User: The target is an HTH arsR-type domain-containing protein from Gammaproteobacteria, with this sequence: MDSIESAKVLKELGHPERLRVFQELSDVGLEGITVGELRDRLKLNGSTLSNYLSNLVAVNLVVQVREGKSIRCTANYDTFDAAFDYIRRNCGKCPATY

The starting nanobody, numbered sequentially along the chain, is: QVQLVESGGGLVQPGGSLRLSCAASGFFIKDYLVGWYRQAPGKQRELVARFFESSGGNYADSVKGRFTISGDNAKNTVYLQMNSLKPEDTAVYYCNAEEVITGDDPGGDDYWGQGTQVTVSS

Advisor: All structures and binding effects here are computed, with a model's interface score standing in for measurement.

User: What do G56T, N58L and E98Q do together?

Advisor: This mutant is predicted to bind more tightly and becomes the running best. In CDR2, Thr56 keeps the backbone hydrogen bond to target Asp78, while Leu58 touches target Leu30 as well as Tyr77, which Asn58 already reached. In CDR3, Glu98 formed a salt bridge with target Arg72 but sat near the like-charged Glu67. Gln98 gives up the bridge, hydrogen-bonds to Glu67 and stays against Val65. Added nonpolar contact and relieved repulsion may both help, though neither is isolated.

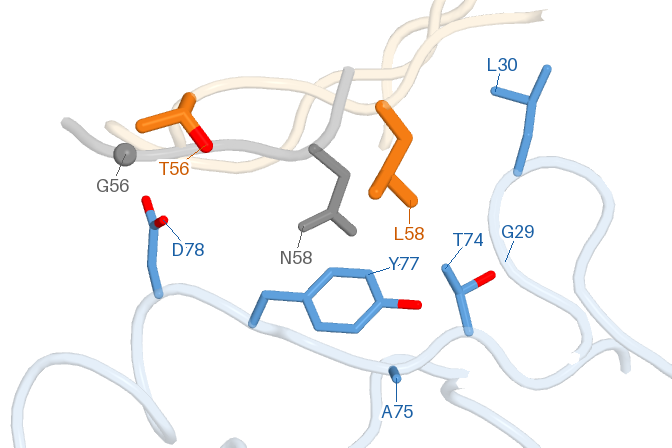
N58L and G56T near target Leu30, Tyr77 and Asp78, with old side chains gray, new ones orange and target residues blue. These views use one predicted model apiece and draw its polar contacts as dashes; a bond that most other predictions lack is treated as absent in the text.

User: What about R50K, F52D and L58I?

Advisor: The mutant is far inferior by the score, with no reliable placement on the target. In the running best, CDR2's Arg50 hydrogen-bonds to the backbone of target Leu30 and Glu31, and Phe52 rests on target Val63. A charge beside that valine could be costly, but the lysine or the reshaped side chain at 58 may contribute.

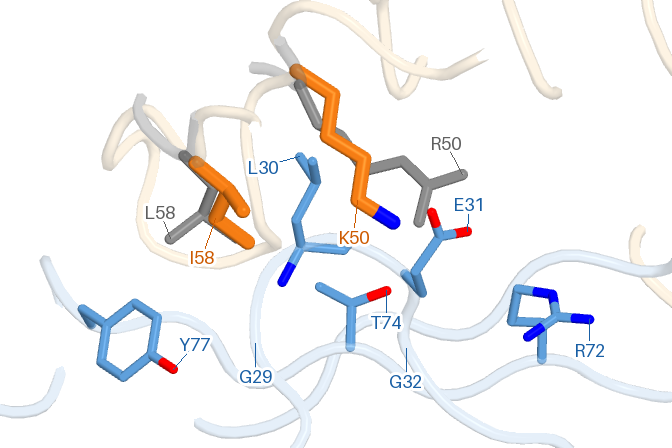
R50K and L58I overlaid on the earlier pose, near target Leu30, Glu31 and Tyr77.

User: And L33I, F52P, L58F and V100M?

Advisor: Predicted binding is much weaker, and the pose is uncertain. Leu33 in CDR1 covered target Val65, Phe52 and CDR3's Val100 covered Val63, and Leu58 met Leu30 and Tyr77. The replacements are all nonpolar, so shape or proline's backbone constraint may matter.

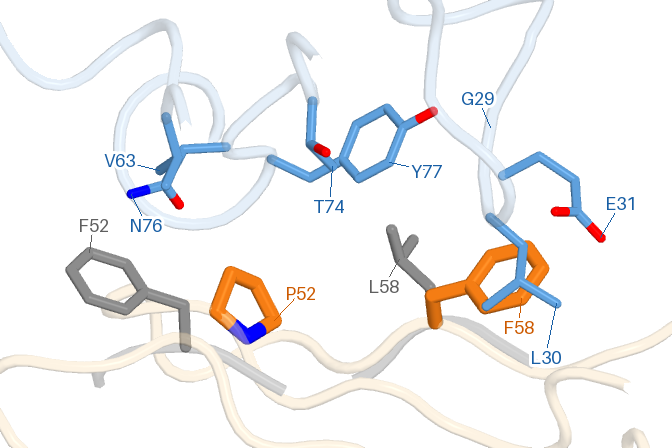
L58F and F52P superimposed on the earlier pose, near target Leu30, Val63 and Tyr77.

User: How does L33K fare alone?

Advisor: It is far inferior by the score and yields no trustworthy complex. Lysine puts a charge where leucine lay against target Val65, probably a poor match for that hydrophobic surface.

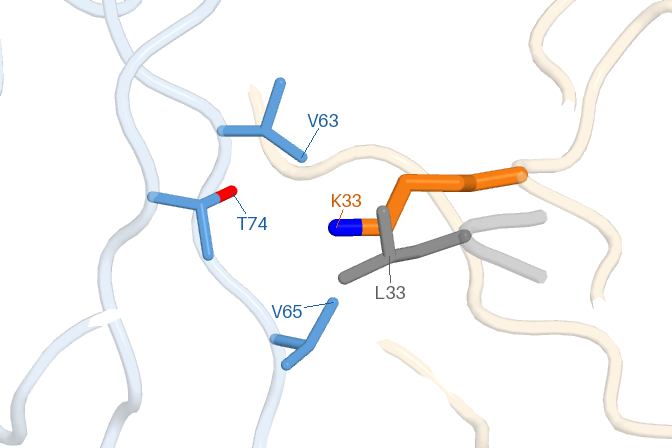
L33K beside target Val63, Val65 and Thr74.

User: What happens with S55R, L58D, Y59F and I101H?

Advisor: The mutant is predicted to bind much more weakly, without a dependable pose. In CDR2, Ser55 made a backbone hydrogen bond to target Asp78, Leu58 met Leu30 and Tyr77, and Tyr59 only grazed Leu30. CDR3's Ile101 paired backbones with target Gln64 and nestled against Gln64, Val65, Arg66 and Ile71. Polar replacements at 58 and 101 are plausible causes, but the effects cannot be separated.

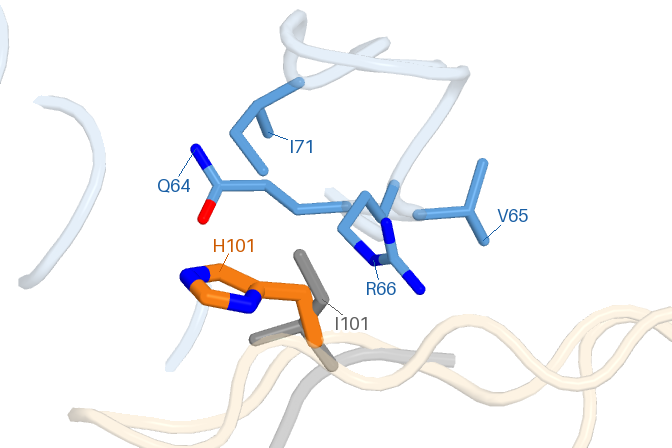
I101H among target Gln64, Val65, Arg66 and Ile71.

User: What about L33D, S55G and E99Q?

Advisor: By the score this mutant is far inferior, and its placement is unresolved. CDR3's Glu99 only brushed target Gln64 and Val65, and Ser55 contacted target Asp78. I suspect Asp33 most, since it again puts a charge where leucine met target Val65.

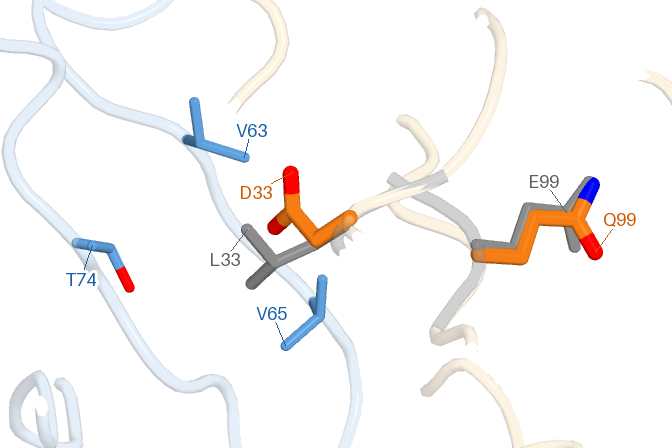
L33D and E99Q laid onto the earlier pose, near target Val63, Val65 and Thr74.

User: What does L33W do?

Advisor: It is predicted to bind far more weakly, with no convincing docked structure. Tryptophan is hydrophobic, but its double ring may be too bulky for leucine's place against target Val65.

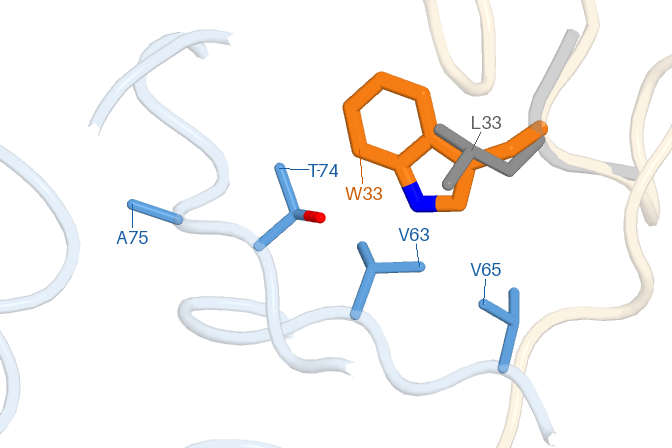
L33W placed on the earlier pose, near target Val63, Val65 and Thr74.

User: And S55G by itself?

Advisor: The score is essentially unchanged, and the running best stays. Ser55's backbone hydrogen bond and packing with target Asp78 dwindle to a faint touch, so they seem dispensable. That points to L33D or E99Q in the earlier triple mutant.

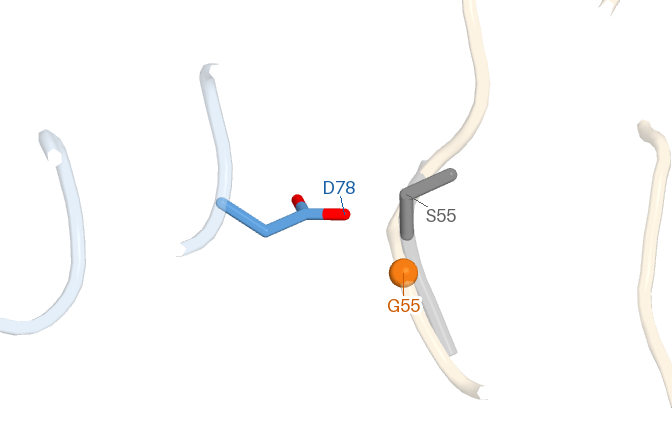
S55G next to target Asp78.

User: What about Y59F by itself?

Advisor: This mutant is superior by the score and becomes the running best. Removing the hydroxyl leaves the ring just skimming target Leu30, as before, so the contacts do not explain the gain.

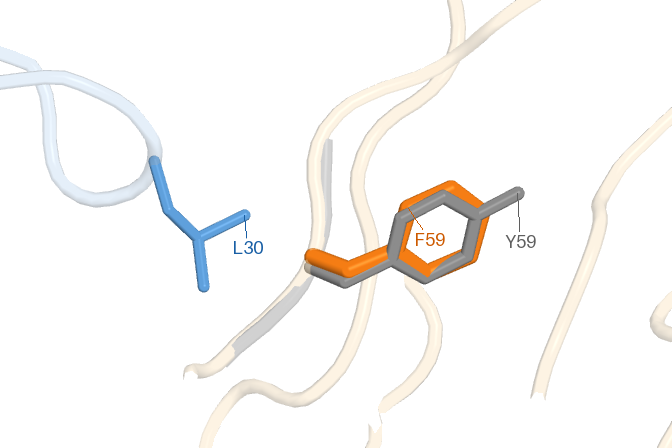
Y59F near target Leu30.

User: What follows from T56G, F59Y and Q98R?

Advisor: Predicted binding is far weaker. Arg98 stays on target Val65 and forms a salt bridge with Glu67, but two mutations undo earlier ones. Gly56 can hydrogen-bond to target Asp78 only through its backbone, and the hydroxyl returns at 59. Binder Arg50 also loses its packing on target Leu30 and moves away from the like-charged Arg72. A new salt bridge does not guarantee a better design.

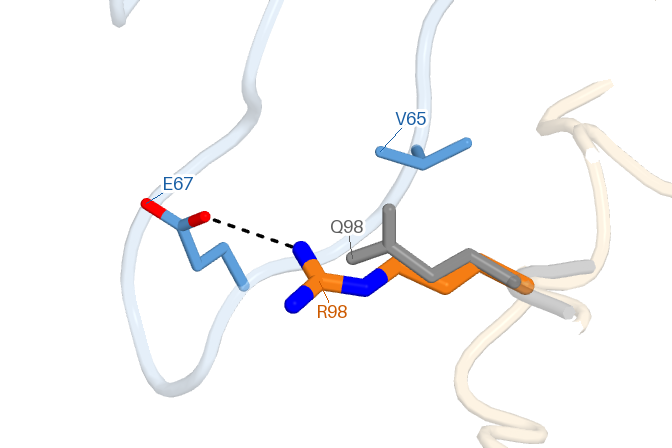
Q98R beside target Val65 and Glu67.

User: How does V100Y compare?

Advisor: It is far inferior by the score. Tyr100 still meets target Val63, and binder Phe52 gains contact with target Thr74 and Asn76, but binder Arg50 loses its hydrogen bond to the target's Glu31 backbone. The large ring may shift the nanobody enough to disturb that bond.

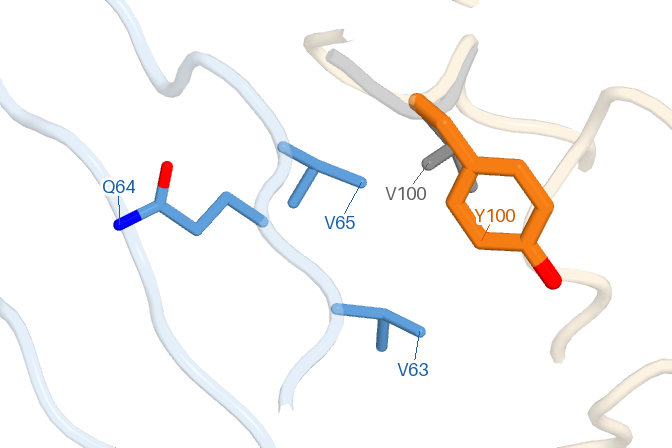
V100Y alongside target Val63, Gln64 and Val65.

User: And F52T?

Advisor: The mutant is predicted to bind much more weakly, and no clear binding arrangement emerges. Threonine is probably too small and polar to replace the phenyl ring against target Val63.

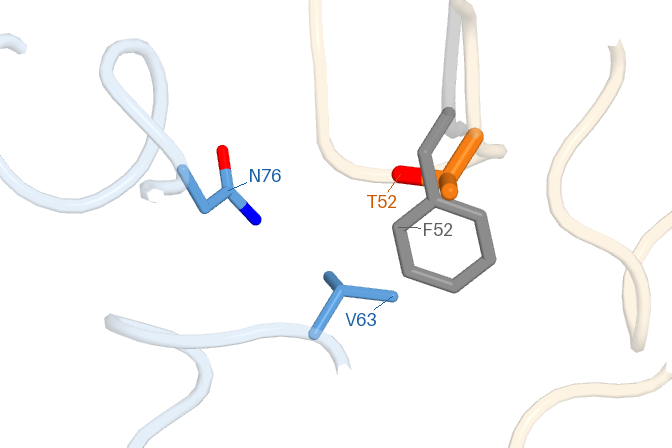
F52T near target Val63 and Asn76.

User: What about T56G, L58R, F59Y and D105H?

Advisor: This one is inferior by the score. Arg58 keeps target Tyr77 but loses Leu30, and binder Arg50 also slips off Leu30, so thinner coverage of that leucine may contribute. Gly56 offers target Asp78 only a backbone hydrogen bond, while binder Ser55 picks up target Asn76. Position 59 remains marginal, and CDR3's position 105 makes no lasting contact either way.

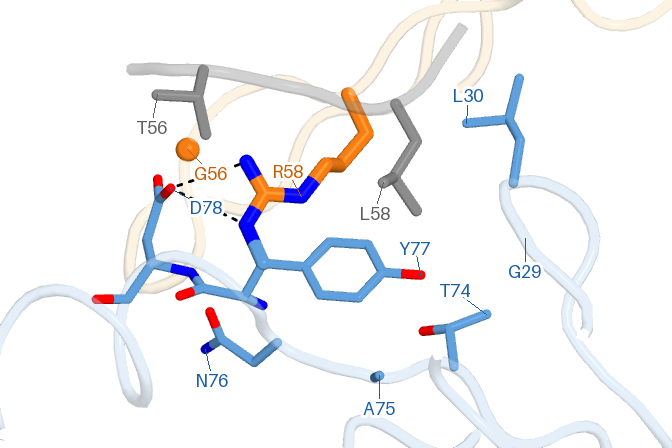
L58R and T56G near target Leu30, Asn76, Tyr77 and Asp78.

User: What do R50K, F52I, G57V and P106E do?

Advisor: They give weaker predicted binding, although most contacts survive. Lys50 keeps the hydrogen bonds to the target's Leu30 and Glu31 backbone and adds one to Thr74. Ile52 touches target Val63 and Thr74, Val57 hardly reaches Asp78, and CDR3's Glu106 retains proline's backbone hydrogen bond to Arg66. Binder Thr56, however, switches its hydrogen bond from target Asp78 to Asn76, which may be part of the cost.

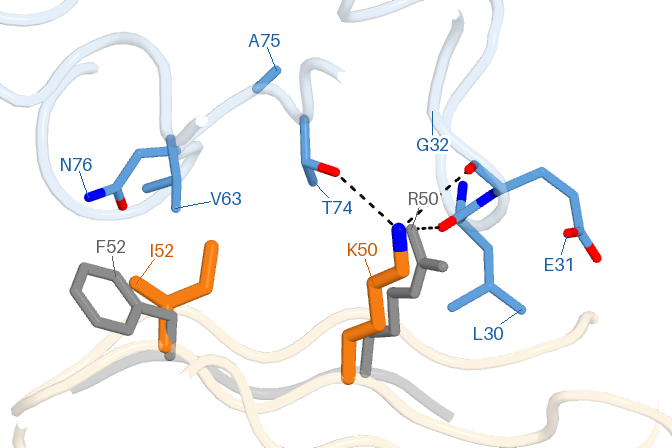
R50K and F52I near target Leu30, Glu31, Val63 and Thr74.

User: And F52D, S55Y, T56V and L58A?

Advisor: The mutant is far inferior by the score and cannot be placed with confidence. Asp52 puts a charge where phenylalanine met target Val63, Val56 has no hydroxyl for Asp78, and Ala58 has less reach toward Leu30 and Tyr77. Tyr55 adds bulk at a marginal contact. Any of these could contribute.

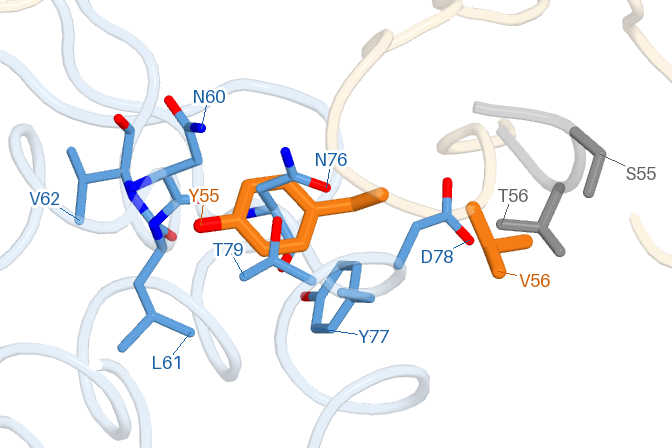
T56V and S55Y overlaid on the earlier pose, near target Asn76, Tyr77 and Asp78.

User: What happens with L33T?

Advisor: It is predicted to bind more weakly. Where leucine sat against target Val65, the shorter threonine scarcely reaches Val63 or Val65, and binder Arg50 trades its packing on target Leu30 for Thr74. Together with the lysine and tryptophan results, this suggests that position 33 needs both leucine's size and its nonpolar character.

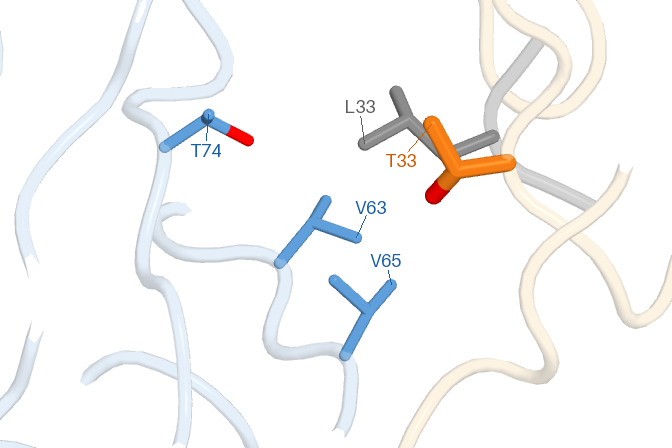
L33T beside target Val63, Val65 and Thr74.

User: What about V100L?

Advisor: The mutant is predicted to bind more tightly and takes over as the running best. Leu100 keeps the contact with target Val63, and binder Phe52 gains one with target Asn76. Tyr100 brought that gain too, but leucine preserves binder Arg50's bond to target Glu31. A modest increase in size seems to fit where an aromatic ring does not.

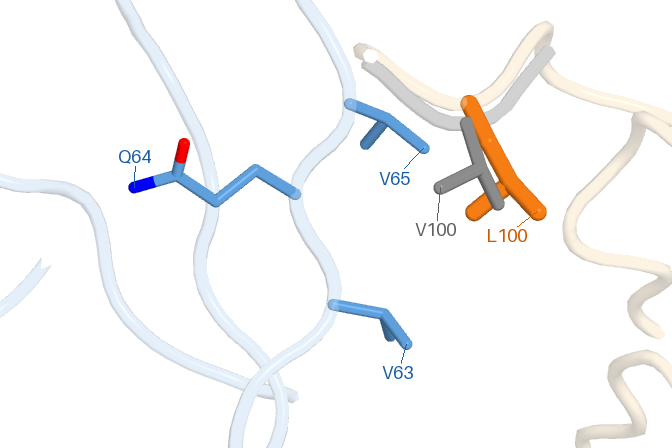
V100L alongside target Val63, Gln64 and Val65.

User: How do D105H, P106D, G107N and D109Y fare?

Advisor: This mutant is superior by the score and becomes the running best. Pro106's backbone hydrogen bond to target Arg66 gives way to Asp106's packing and salt bridge with that arginine. The other mutated CDR3 positions make no persistent target contact before or after. The salt bridge is a plausible explanation, but the altered charge or shape of the loop could also matter.

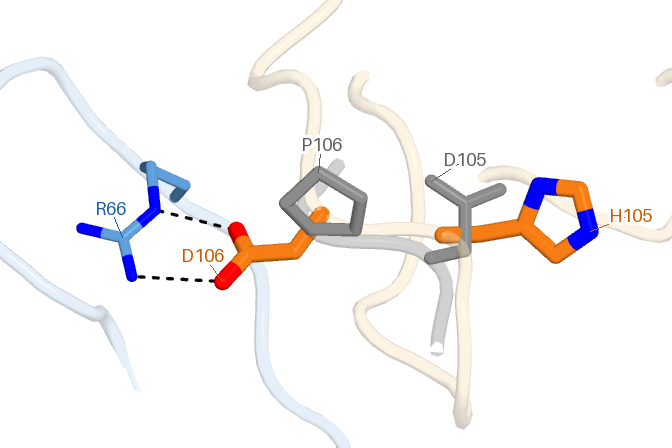
P106D and D105H near target Arg66.

User: Which design is best overall?

Advisor: That last mutant, which is predicted to bind far more tightly than the start and has a confidently modelled interface. It carries G56T, N58L, Y59F, E98Q, V100L, D105H, P106D, G107N and D109Y.

Its sequence is: QVQLVESGGGLVQPGGSLRLSCAASGFFIKDYLVGWYRQAPGKQRELVARFFESSTGLFADSVKGRFTISGDNAKNTVYLQMNSLKPEDTAVYYCNAQELITGDHDNGYDYWGQGTQVTVSS

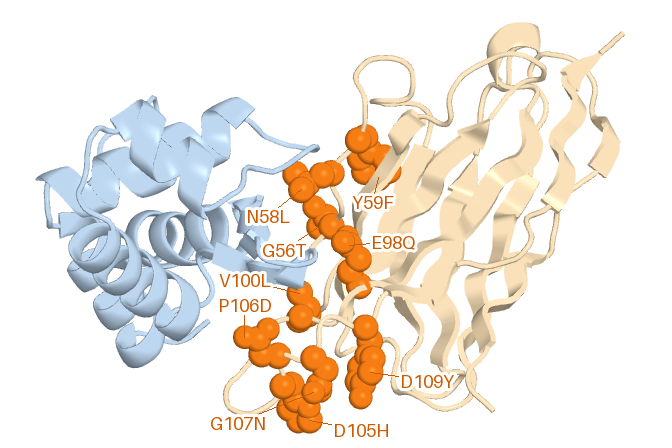
The final complex, with the target pale blue, the binder pale orange and side chains that differ from the start as orange spheres.

User: What does this target want from a binder?

Advisor: The predictions favor well-fitted hydrophobic side chains on the target strand bearing Val63 and Val65. Binder Leu33 covers Val65, Phe52 and Leu100 cover Val63, and Ile101 lies along Gln64 to Arg66 and against Ile71. Nearby, framework Leu47 and CDR2's Leu58 meet target Leu30, with Leu58 also reaching Tyr77. Phenylalanine is preferred to tyrosine at binder position 59, for reasons the contacts leave open.

Around these, the favored design pairs polar groups: binder Arg50 with the target's Leu30 and Glu31 backbone, Thr56 with Asp78, Gln98 with Glu67, and Asp106 with Arg66. These pairings, like Leu58 and Ile101, are less certain as requirements because none is changed alone, and Leu47 is never varied.

The predictions argue against a charged, bulky or small polar residue at binder position 33, a small polar one at 52, and tyrosine at 100. They also suggest caution whenever a new contact comes at the expense of binder Arg50's hold on the target's Leu30 and Glu31 loop.